# A nanobody against the acidic strands of archaeal elongation factor 1-beta

The site on archaeal elongation factor 1-beta posed a mixed chemical problem. Its strands and a short helix presented hydrophobic side chains among many carboxylates and a few basic groups. Covering such a surface displaces water from charged and nonpolar atoms alike. All structures and effects on binding described here were computed, and none was measured.

Target sequence: MAEVIVTFKIMPSSVDDDLTAIEKQAVEQLAKHGRVEGVEQQPLAFGLKSLILYAVFDEQIGNKVDDFADELKSIDGVETCEVEDVRRAIDLD

Starting nanobody: QVQLVESGGGLVQVGGSLRLSCVVSGSIFRFSTMGWYRQAPGKRREMVADIKANGNTEYAGSVKGRFTISRDNAKKTSYLQMNNVKPEDTGVYYCRLDLVREYWGQGTQVTVSS

Backbone model:
């Protein structure tokens, strides 16, 4: 069974947004479609951090990852959500 | 958070053995290439070994036949078994995780004494 590894990058609207709450909501939303296997808060500047989520989906579901990013963008406090990387497990060697 | 924590470093006599461990927090481990690098004072950090998600390994020529890299996906841990160590193996050993982004541990000192 082929899997797709997807990296989502969330930019919060401000340093005042509750990144932990955004993270919780993002993990819950992605769990409807696959598995979240890693989460990282990446410092940027002036106290602002991005949120990185590493998720795994079945290949047939992975074709909808842009829709999943749109779902994440609708979370309160999210300025942007982009799909930073998509890889098939069979292409890793 | 993705974090890499090395352990197992220390003093070892020439010809002895030492096993390094790298425990990864954050669950991207099973698809990642894991590696071990080392740096001696005044030298560049050099690759020692890596192991891909599929289990394929590569080694630096200077350690081939003496060192073995392995991984345990259930424990999210990479190992470096160092056998028949030589003085030139002295240095700080760094664990590396690589997939989309690369992550490094803080390093563990290995000192080979006569």
């Amino acid at each position: 069974m082929a899997e797709v590894i997807v990296t989502f990058k969330i930019m919060p609207s401000s340093v005042d947004d509750d990144l932990t709450a955004i993270e919780k909501q993002a993990v819950e939303q992605l769990a409807k479609h696959g598995r979240v296997e890693g989460v990282e808060q990446q410092p940027l500047a002036f106290g602002l951090k991005s949120l990185i989520l590493y998720a795994v989906f079945d290949e047939q579901i992975g074709n909808k990852v842009d829709d999943f990013a749109d779902e994440l963008k609708s979370i309160d406090g999210v300025e942007t959500c982009e799909v930073e990387d998509v890889r098939r497990a069979i292409d890793l060697d | 958070q993705v974090q890499l924590v090395e352990s197992g470093g220390g003093l070892v006599q020439v010809g002895g053995s030492l096993r390094l461990s790298c425990v990864v927090s954050g669950s991207i481990f099973r698809f990642s290439t894991m590696g071990w690098y080392r740096q001696a004072p005044g030298k560049r950090r050099e690759m020692v070994a890596d192991i891909k998600a599929n289990g394929n390994t590569e080694y630096a020529g200077s350690v081939k036949g003496r060192f073995t890299i392995s991984r345990d996906n259930a424990k999210k841990t990479s190992y470096l078994q160092m056998n028949n160590v030589k003085p030139e193996d002295t240095g700080v050993y760094y664990c590396r995780l690589d997939l989309v982004r690369e992550y490094w541990g803080q390093g563990t000192q290995v000192t080979v004494s006569s």

Numbering runs sequentially along each chain and follows no antibody scheme.

In the starting model, the binder's CDR1 loop laid I28 against target Y54 and F31 across target I5, V56, A89 and L92. CDR2 reached target D93, while CDR3 spanned the strands from target R87 to E40. This design was the first baseline, and each mutant was built on, and compared with, the baseline of the moment.

## CDR1 and the helix end of the site

Per the model, S to N at position 27, L to E at position 99 and V to D at position 100 probably lowered affinity greatly. No reliable binding pose emerged, and the baseline stood. Binder S27 had contacted target E37, L99 had rested on target L92, and V100 had lain against target D85. The new carboxylates plausibly sacrificed hydrophobic contact and repelled an already acidic surface.

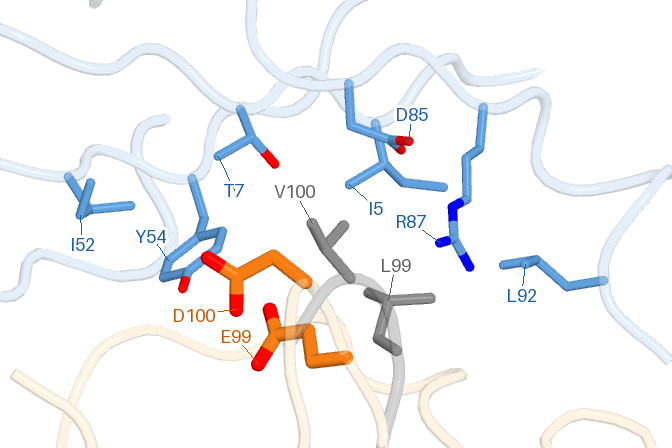
V to D at position 100 and L to E at position 99, overlaid on the baseline pose, with old side chains gray, new ones orange and target residues, including D85, R87 and L92, blue. The close-ups each come from a single predicted structure, whose polar contacts are dashed; the text follows the consensus of the predictions, so the two can differ.

With R to S at position 30, F to Y at position 31 and A to R at position 53 introduced, predicted affinity rose, and this mutant became the baseline. Binder S30 gave up salt bridges to target E3 and E37 but removed a positive charge near target R35. Y31 kept the phenylalanine's hydrophobic contacts and added hydrogen bonds to target E3 and R35. Where alanine had made no lasting contact, R53 lay along target A89 and L92, hydrogen-bonded to the A89 backbone and formed a salt bridge with D93. Any of these changes could have contributed.

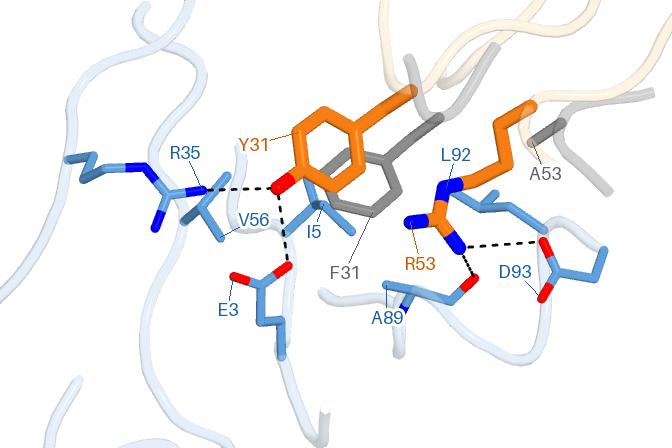
F to Y at position 31 and A to R at position 53, with target E3, R35, A89, L92 and D93.

## CDR2 and the flank of CDR3

Incorporating K to Q at position 52, N to S at position 54 and V to I at position 100 was predicted to reduce affinity sharply. The mutant could not be placed with confidence and was dropped. Binder K52 and N54 had touched target D93, and V100 had met target Y54 and D85. Losing a positive charge or adding bulk may have mattered, but the contacts did not explain so large an effect.

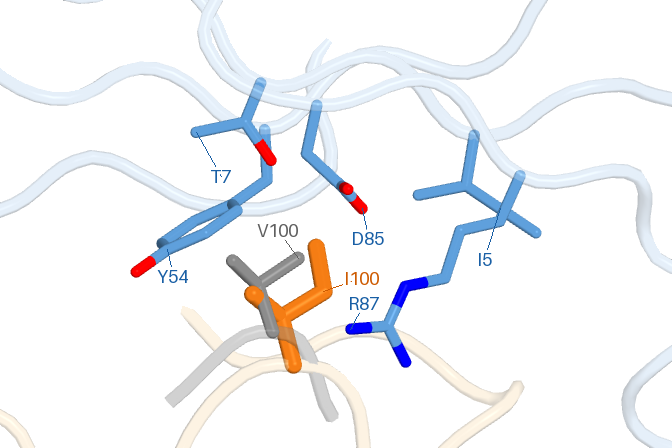
V to I at position 100, with target Y54, D85 and R87.

The computation for I to S at position 28 and Y to L at position 103 gave much weaker binding. The pose became uncertain, and the baseline stayed. Binder I28 had covered target E37 and Y54, while Y103 had hydrogen-bonded to target E40 and Y54. Serine is small and leucine has no hydroxyl, so target Y54 probably lost both kinds of partner.

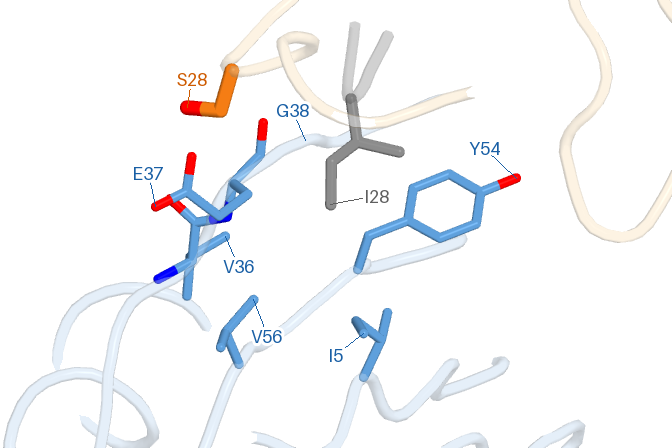
I to S at position 28, overlaid on the baseline pose near target E37, Y54 and V56.

With R to L at position 53 and Y to N at position 103, the modelled association seemed to deteriorate severely. No dependable pose remained, and neither substitution was kept. Leucine could not reproduce the arginine's salt bridge to target D93, and asparagine was probably too short to reach target E40 and Y54 as tyrosine had.

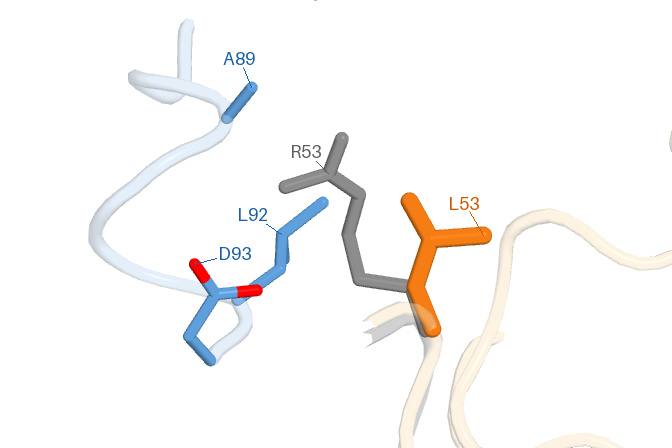
R to L at position 53, overlaid on the baseline pose near target A89, L92 and D93.

According to the model, N to R at position 54 and R to I at position 101 probably lowered affinity, so the baseline stood. Binder R54 turned a simple contact with target D93 into a salt bridge, but R53 lost its hydrogen bond to target A89. R101 had bonded to target Q42 and E84, whereas I101 only grazed target Q42 and Y54. The new charge pair apparently did not repay these losses.

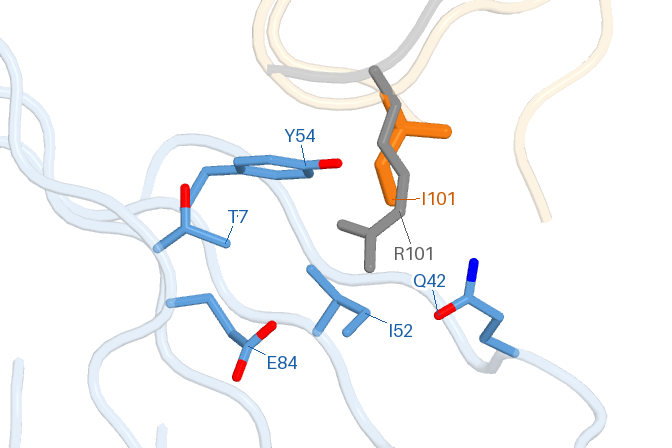
R to I at position 101, with target Q42, Y54 and E84.

## Around target E40

With M to L at position 34 and Y to V at position 103 introduced, computed affinity rose greatly, and both were carried forward. Neither new residue made a stable target contact, and the tyrosine's hydrogen bonds to target E40 and Y54 disappeared. However, target E40 gained a hydrogen bond from binder S27 and a salt bridge from binder R101. The benefit may have come indirectly, through resettled loops, and could not be assigned to either substitution.

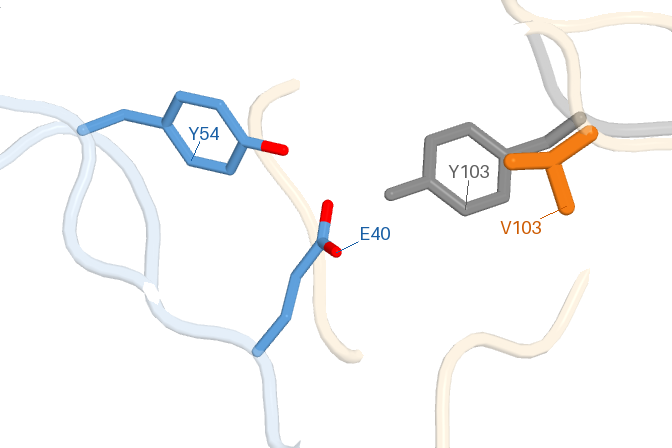
Y to V at position 103, with target E40 and Y54.

Incorporating S to L at position 27 and R to N at position 101 was predicted to reduce affinity steeply. The mutant had no convincing pose and was discarded. It removed both the hydroxyl and the positive charge that had engaged target E40, plausibly leaving that carboxylate poorly partnered.

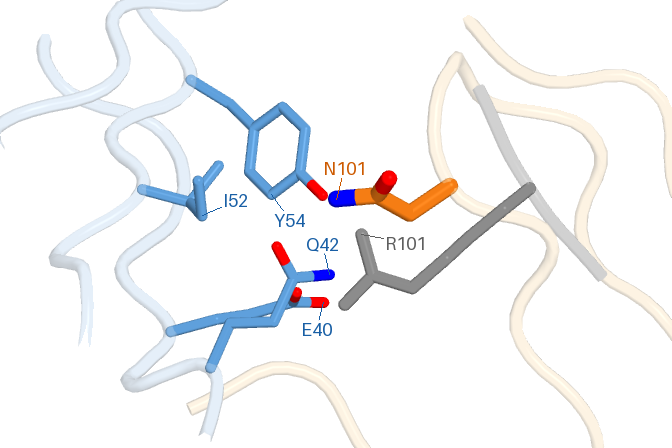
R to N at position 101, with target E40, Q42 and Y54.

## Between target Y54 and the helix

Weaker binding was computed for S to R at position 30, R to S at position 53 and L to F at position 99, and the baseline stayed. Binder R30, like the serine, only brushed target E37. F99 kept the leucine's contacts and added packing against target I5, Y54 and R87. S53, however, scarcely reached target L92 and lost the bonds to A89 and D93, which may have outweighed the ring's broader contact.

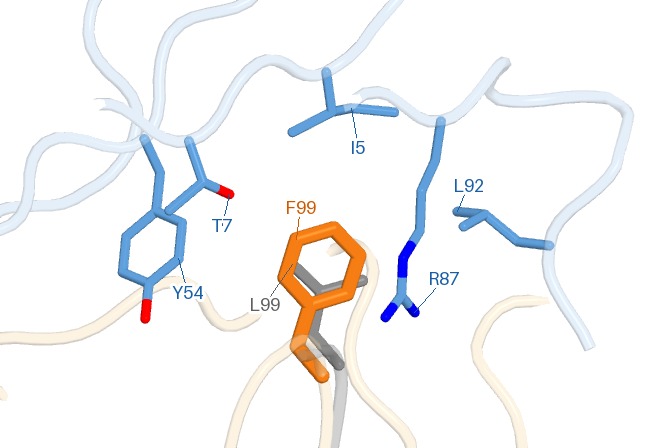
L to F at position 99, with target I5, Y54, R87 and L92.

With S to K at position 30 and L to M at position 99, the predicted association seemed to deteriorate markedly, and neither was retained. Binder K30 put a positive charge near target R35, where serine had been neutral. M99 preserved the leucine's contacts and reached target Y54, but binder Y31 lost contact with target L92, and S27 no longer packed against target E40. Repulsion and disturbed CDR1 packing were both possible causes.

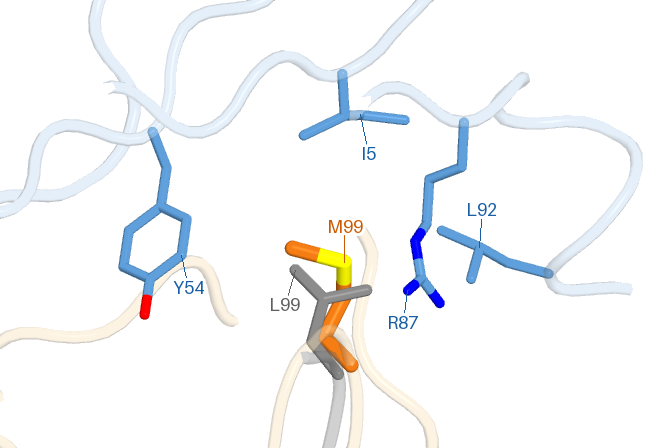
L to M at position 99, with target I5, Y54, R87 and L92.

Per the model, R to N at position 53 and R to P at position 101 probably lowered affinity greatly, leaving the baseline unchanged. Binder N53 kept the hydrogen bond to target A89 and touched I90, while the P101 backbone bonded to target Y54. The salt bridges to target D93 and E40 vanished, however, and the binder shifted. New bonds from binder D98 to target R87 apparently did not compensate.

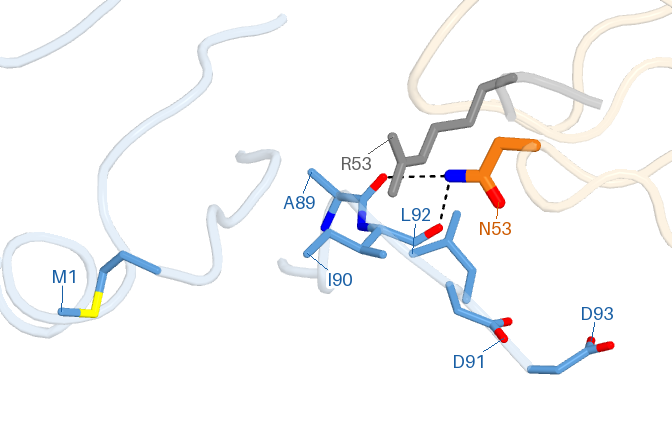
R to N at position 53, with target A89, I90, L92 and D93.

With S to R at position 27, I to V at position 28 and Y to R at position 31 introduced, expected affinity fell sharply. The mutant lacked a trustworthy pose and was set aside. Binder S27 had bonded to target E40, and I28 had covered target E37 and Y54. Y31 had lain over the target's hydrophobic I5, V56 and L92, beside R35, a setting probably ill suited to another positive charge.

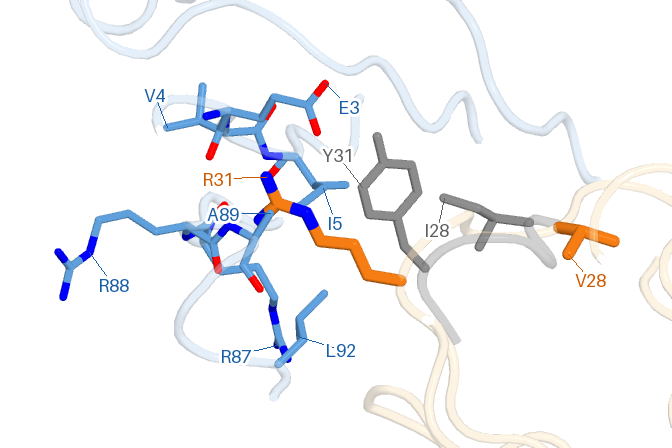
Y to R at position 31 and I to V at position 28, overlaid on the baseline pose near target E3, I5, A89 and L92.

Incorporating G to K at position 26 and L to D at position 99 was predicted to reduce affinity severely. No clear pose was found, and the baseline held. Binder G26 had only skimmed target V39 and E40, whereas L99 had touched target L92 and made a backbone hydrogen bond to R87. Burying aspartate there was probably costly, though losing glycine could also have strained CDR1.

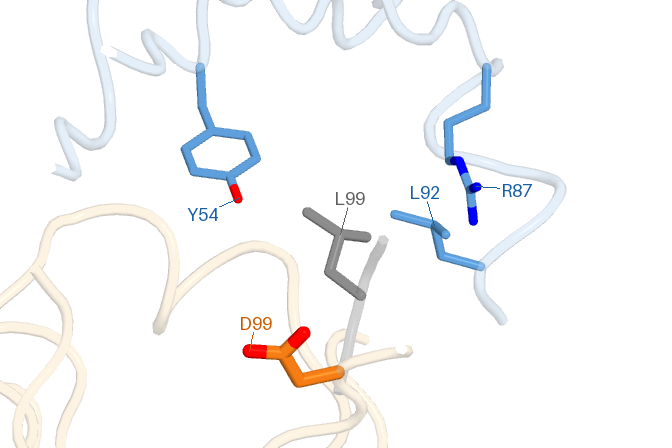
L to D at position 99, overlaid on the baseline pose near target Y54, R87 and L92.

The calculation for K to R at position 52 and L to D at position 99 gave much weaker binding. This mutant also had no settled pose and was dropped. Binder K52 had made only glancing contact with target L92 and D93, and arginine preserved its charge. Suspicion therefore fell on the aspartate, which again replaced the leucine beside target L92.

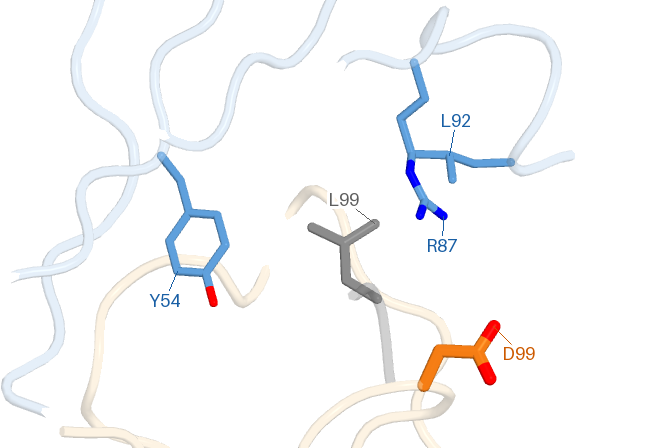
L to D at position 99, placed on the baseline pose beside target Y54, R87 and L92.

With L to F at position 99 and V to Y at position 103, the modelled association seemed to improve, making this mutant the baseline. Binder F99 lacked the leucine's backbone hydrogen bond but spread across target I5, Y54, R87 and L92. Unlike valine, the restored Y103 hydrogen-bonded to target E40 and Q42, while binder R101 left E40 and came near target K9. Phenylalanine had appeared earlier in a less favored mutant lacking R53, so its value may have been masked there, although it was never tested alone.

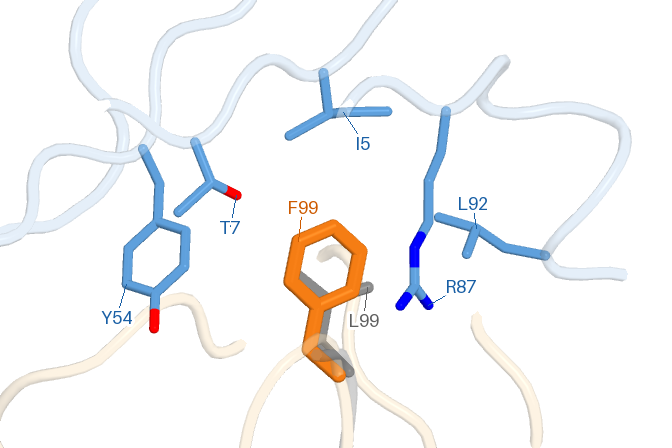
L to F at position 99, with target I5, T7, Y54, R87 and L92.

## The rims at target E37 and D93

In the model, I to L at position 28, R to K at position 53 and E to K at position 58 probably lowered affinity greatly, and none was kept. Binder L28 still touched target Y54 but traded packing on E37 for a backbone hydrogen bond, and S27 lost its bond to target E40. Position 58 stayed out of contact. K53 retained the salt bridge to target D93 but lost A89 and L92, suggesting that arginine supplied more than charge.

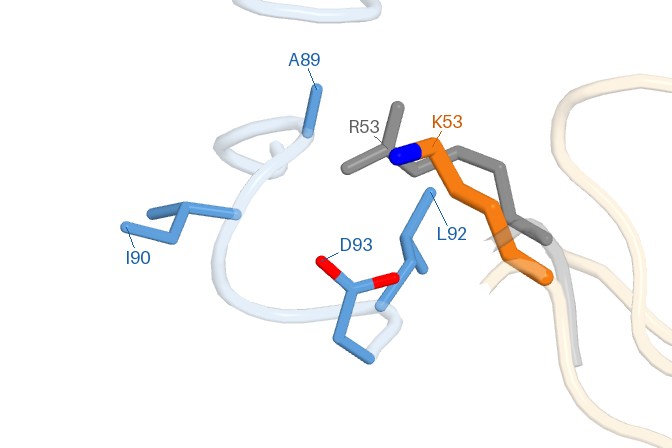
R to K at position 53, with target A89, L92 and D93.

With S to R at position 27 and Y to W at position 31 introduced, predicted affinity fell, and the baseline stood. Binder R27 rested on target E37 instead of bonding to E40. W31 kept much of the tyrosine's packing but exchanged hydrogen bonds to target E3 and R35 for one to E37. Binder R53 also lost hold of target A89, perhaps because the larger ring disturbed the local fit.

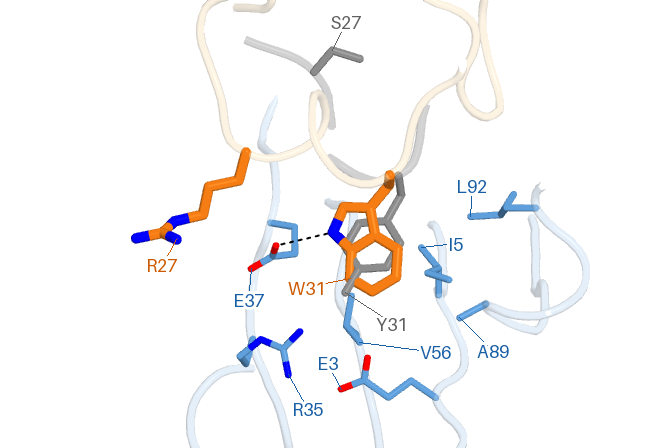
Y to W at position 31 and S to R at position 27, with target E3, I5, R35 and E37.

Incorporating R to V at position 53 and R to N at position 101 was computed to reduce affinity sharply, so neither was adopted. Binder V53 retained only the contact with target L92, and N101 hydrogen-bonded to target Q42 and Y54. These neutral contacts apparently could not replace the salt bridges to target D93 and E84.

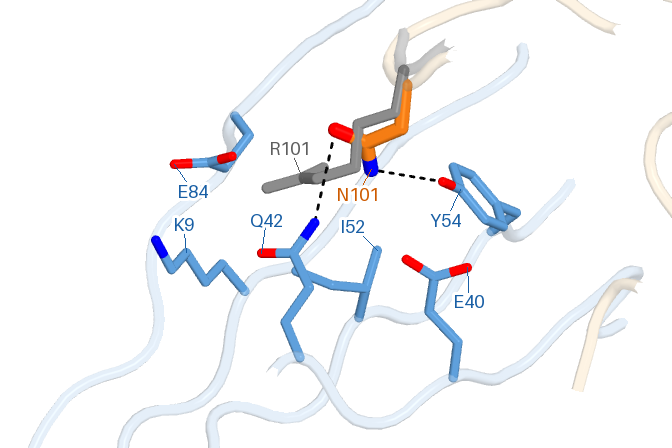
R to N at position 101, with target Q42, Y54 and E84.

## The whole interface

The best design carried R to S at position 30, F to Y at position 31, M to L at position 34, A to R at position 53 and L to F at position 99, with position 103 back at tyrosine. It was predicted to bind far better than the start, through a confidently modelled interface.

Final nanobody: QVQLVESGGGLVQVGGSLRLSCVVSGSIFSYSTLGWYRQAPGKRREMVADIKRNGNTEYAGSVKGRFTISRDNAKKTSYLQMNNVKPEDTGVYYCRLDFVREYWGQGTQVTVSS

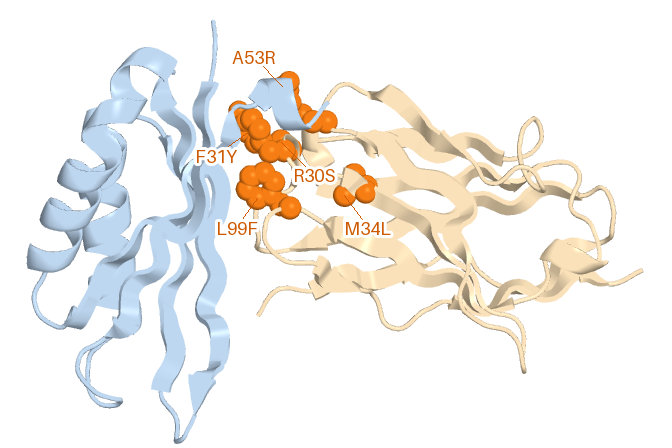
The final complex, with the target pale blue, the binder pale orange and side chains that differ from the start as orange spheres.

The predictions favored aromatic cover over the target's hydrophobic center, with polar partners around its edge. Binder Y31 and F99 shared target I5 and L92, and I28 and F99 met target Y54. Tyrosine suited position 31 because it could apparently both pack and bond to target E3 and R35. At the edge, the favored binder residues were arginine at 53 for target A89, L92 and D93, arginine at 101 for target E84 or E40, and a small hydroxyl side chain at 27 for target E40. Position 103 was less clear-cut, since both tyrosine and valine appeared in improved designs.

The predictions disfavored mutants with an acid at binder position 99, a positive charge at 30 or 31, a larger residue at 27, or any tested replacement of I28, R53 or R101. Because substitutions always came in groups, the preferences that recurred across several mutants deserve the most weight: keep position 99 hydrophobic, and keep arginine at 53 and 101 facing the target's carboxylates.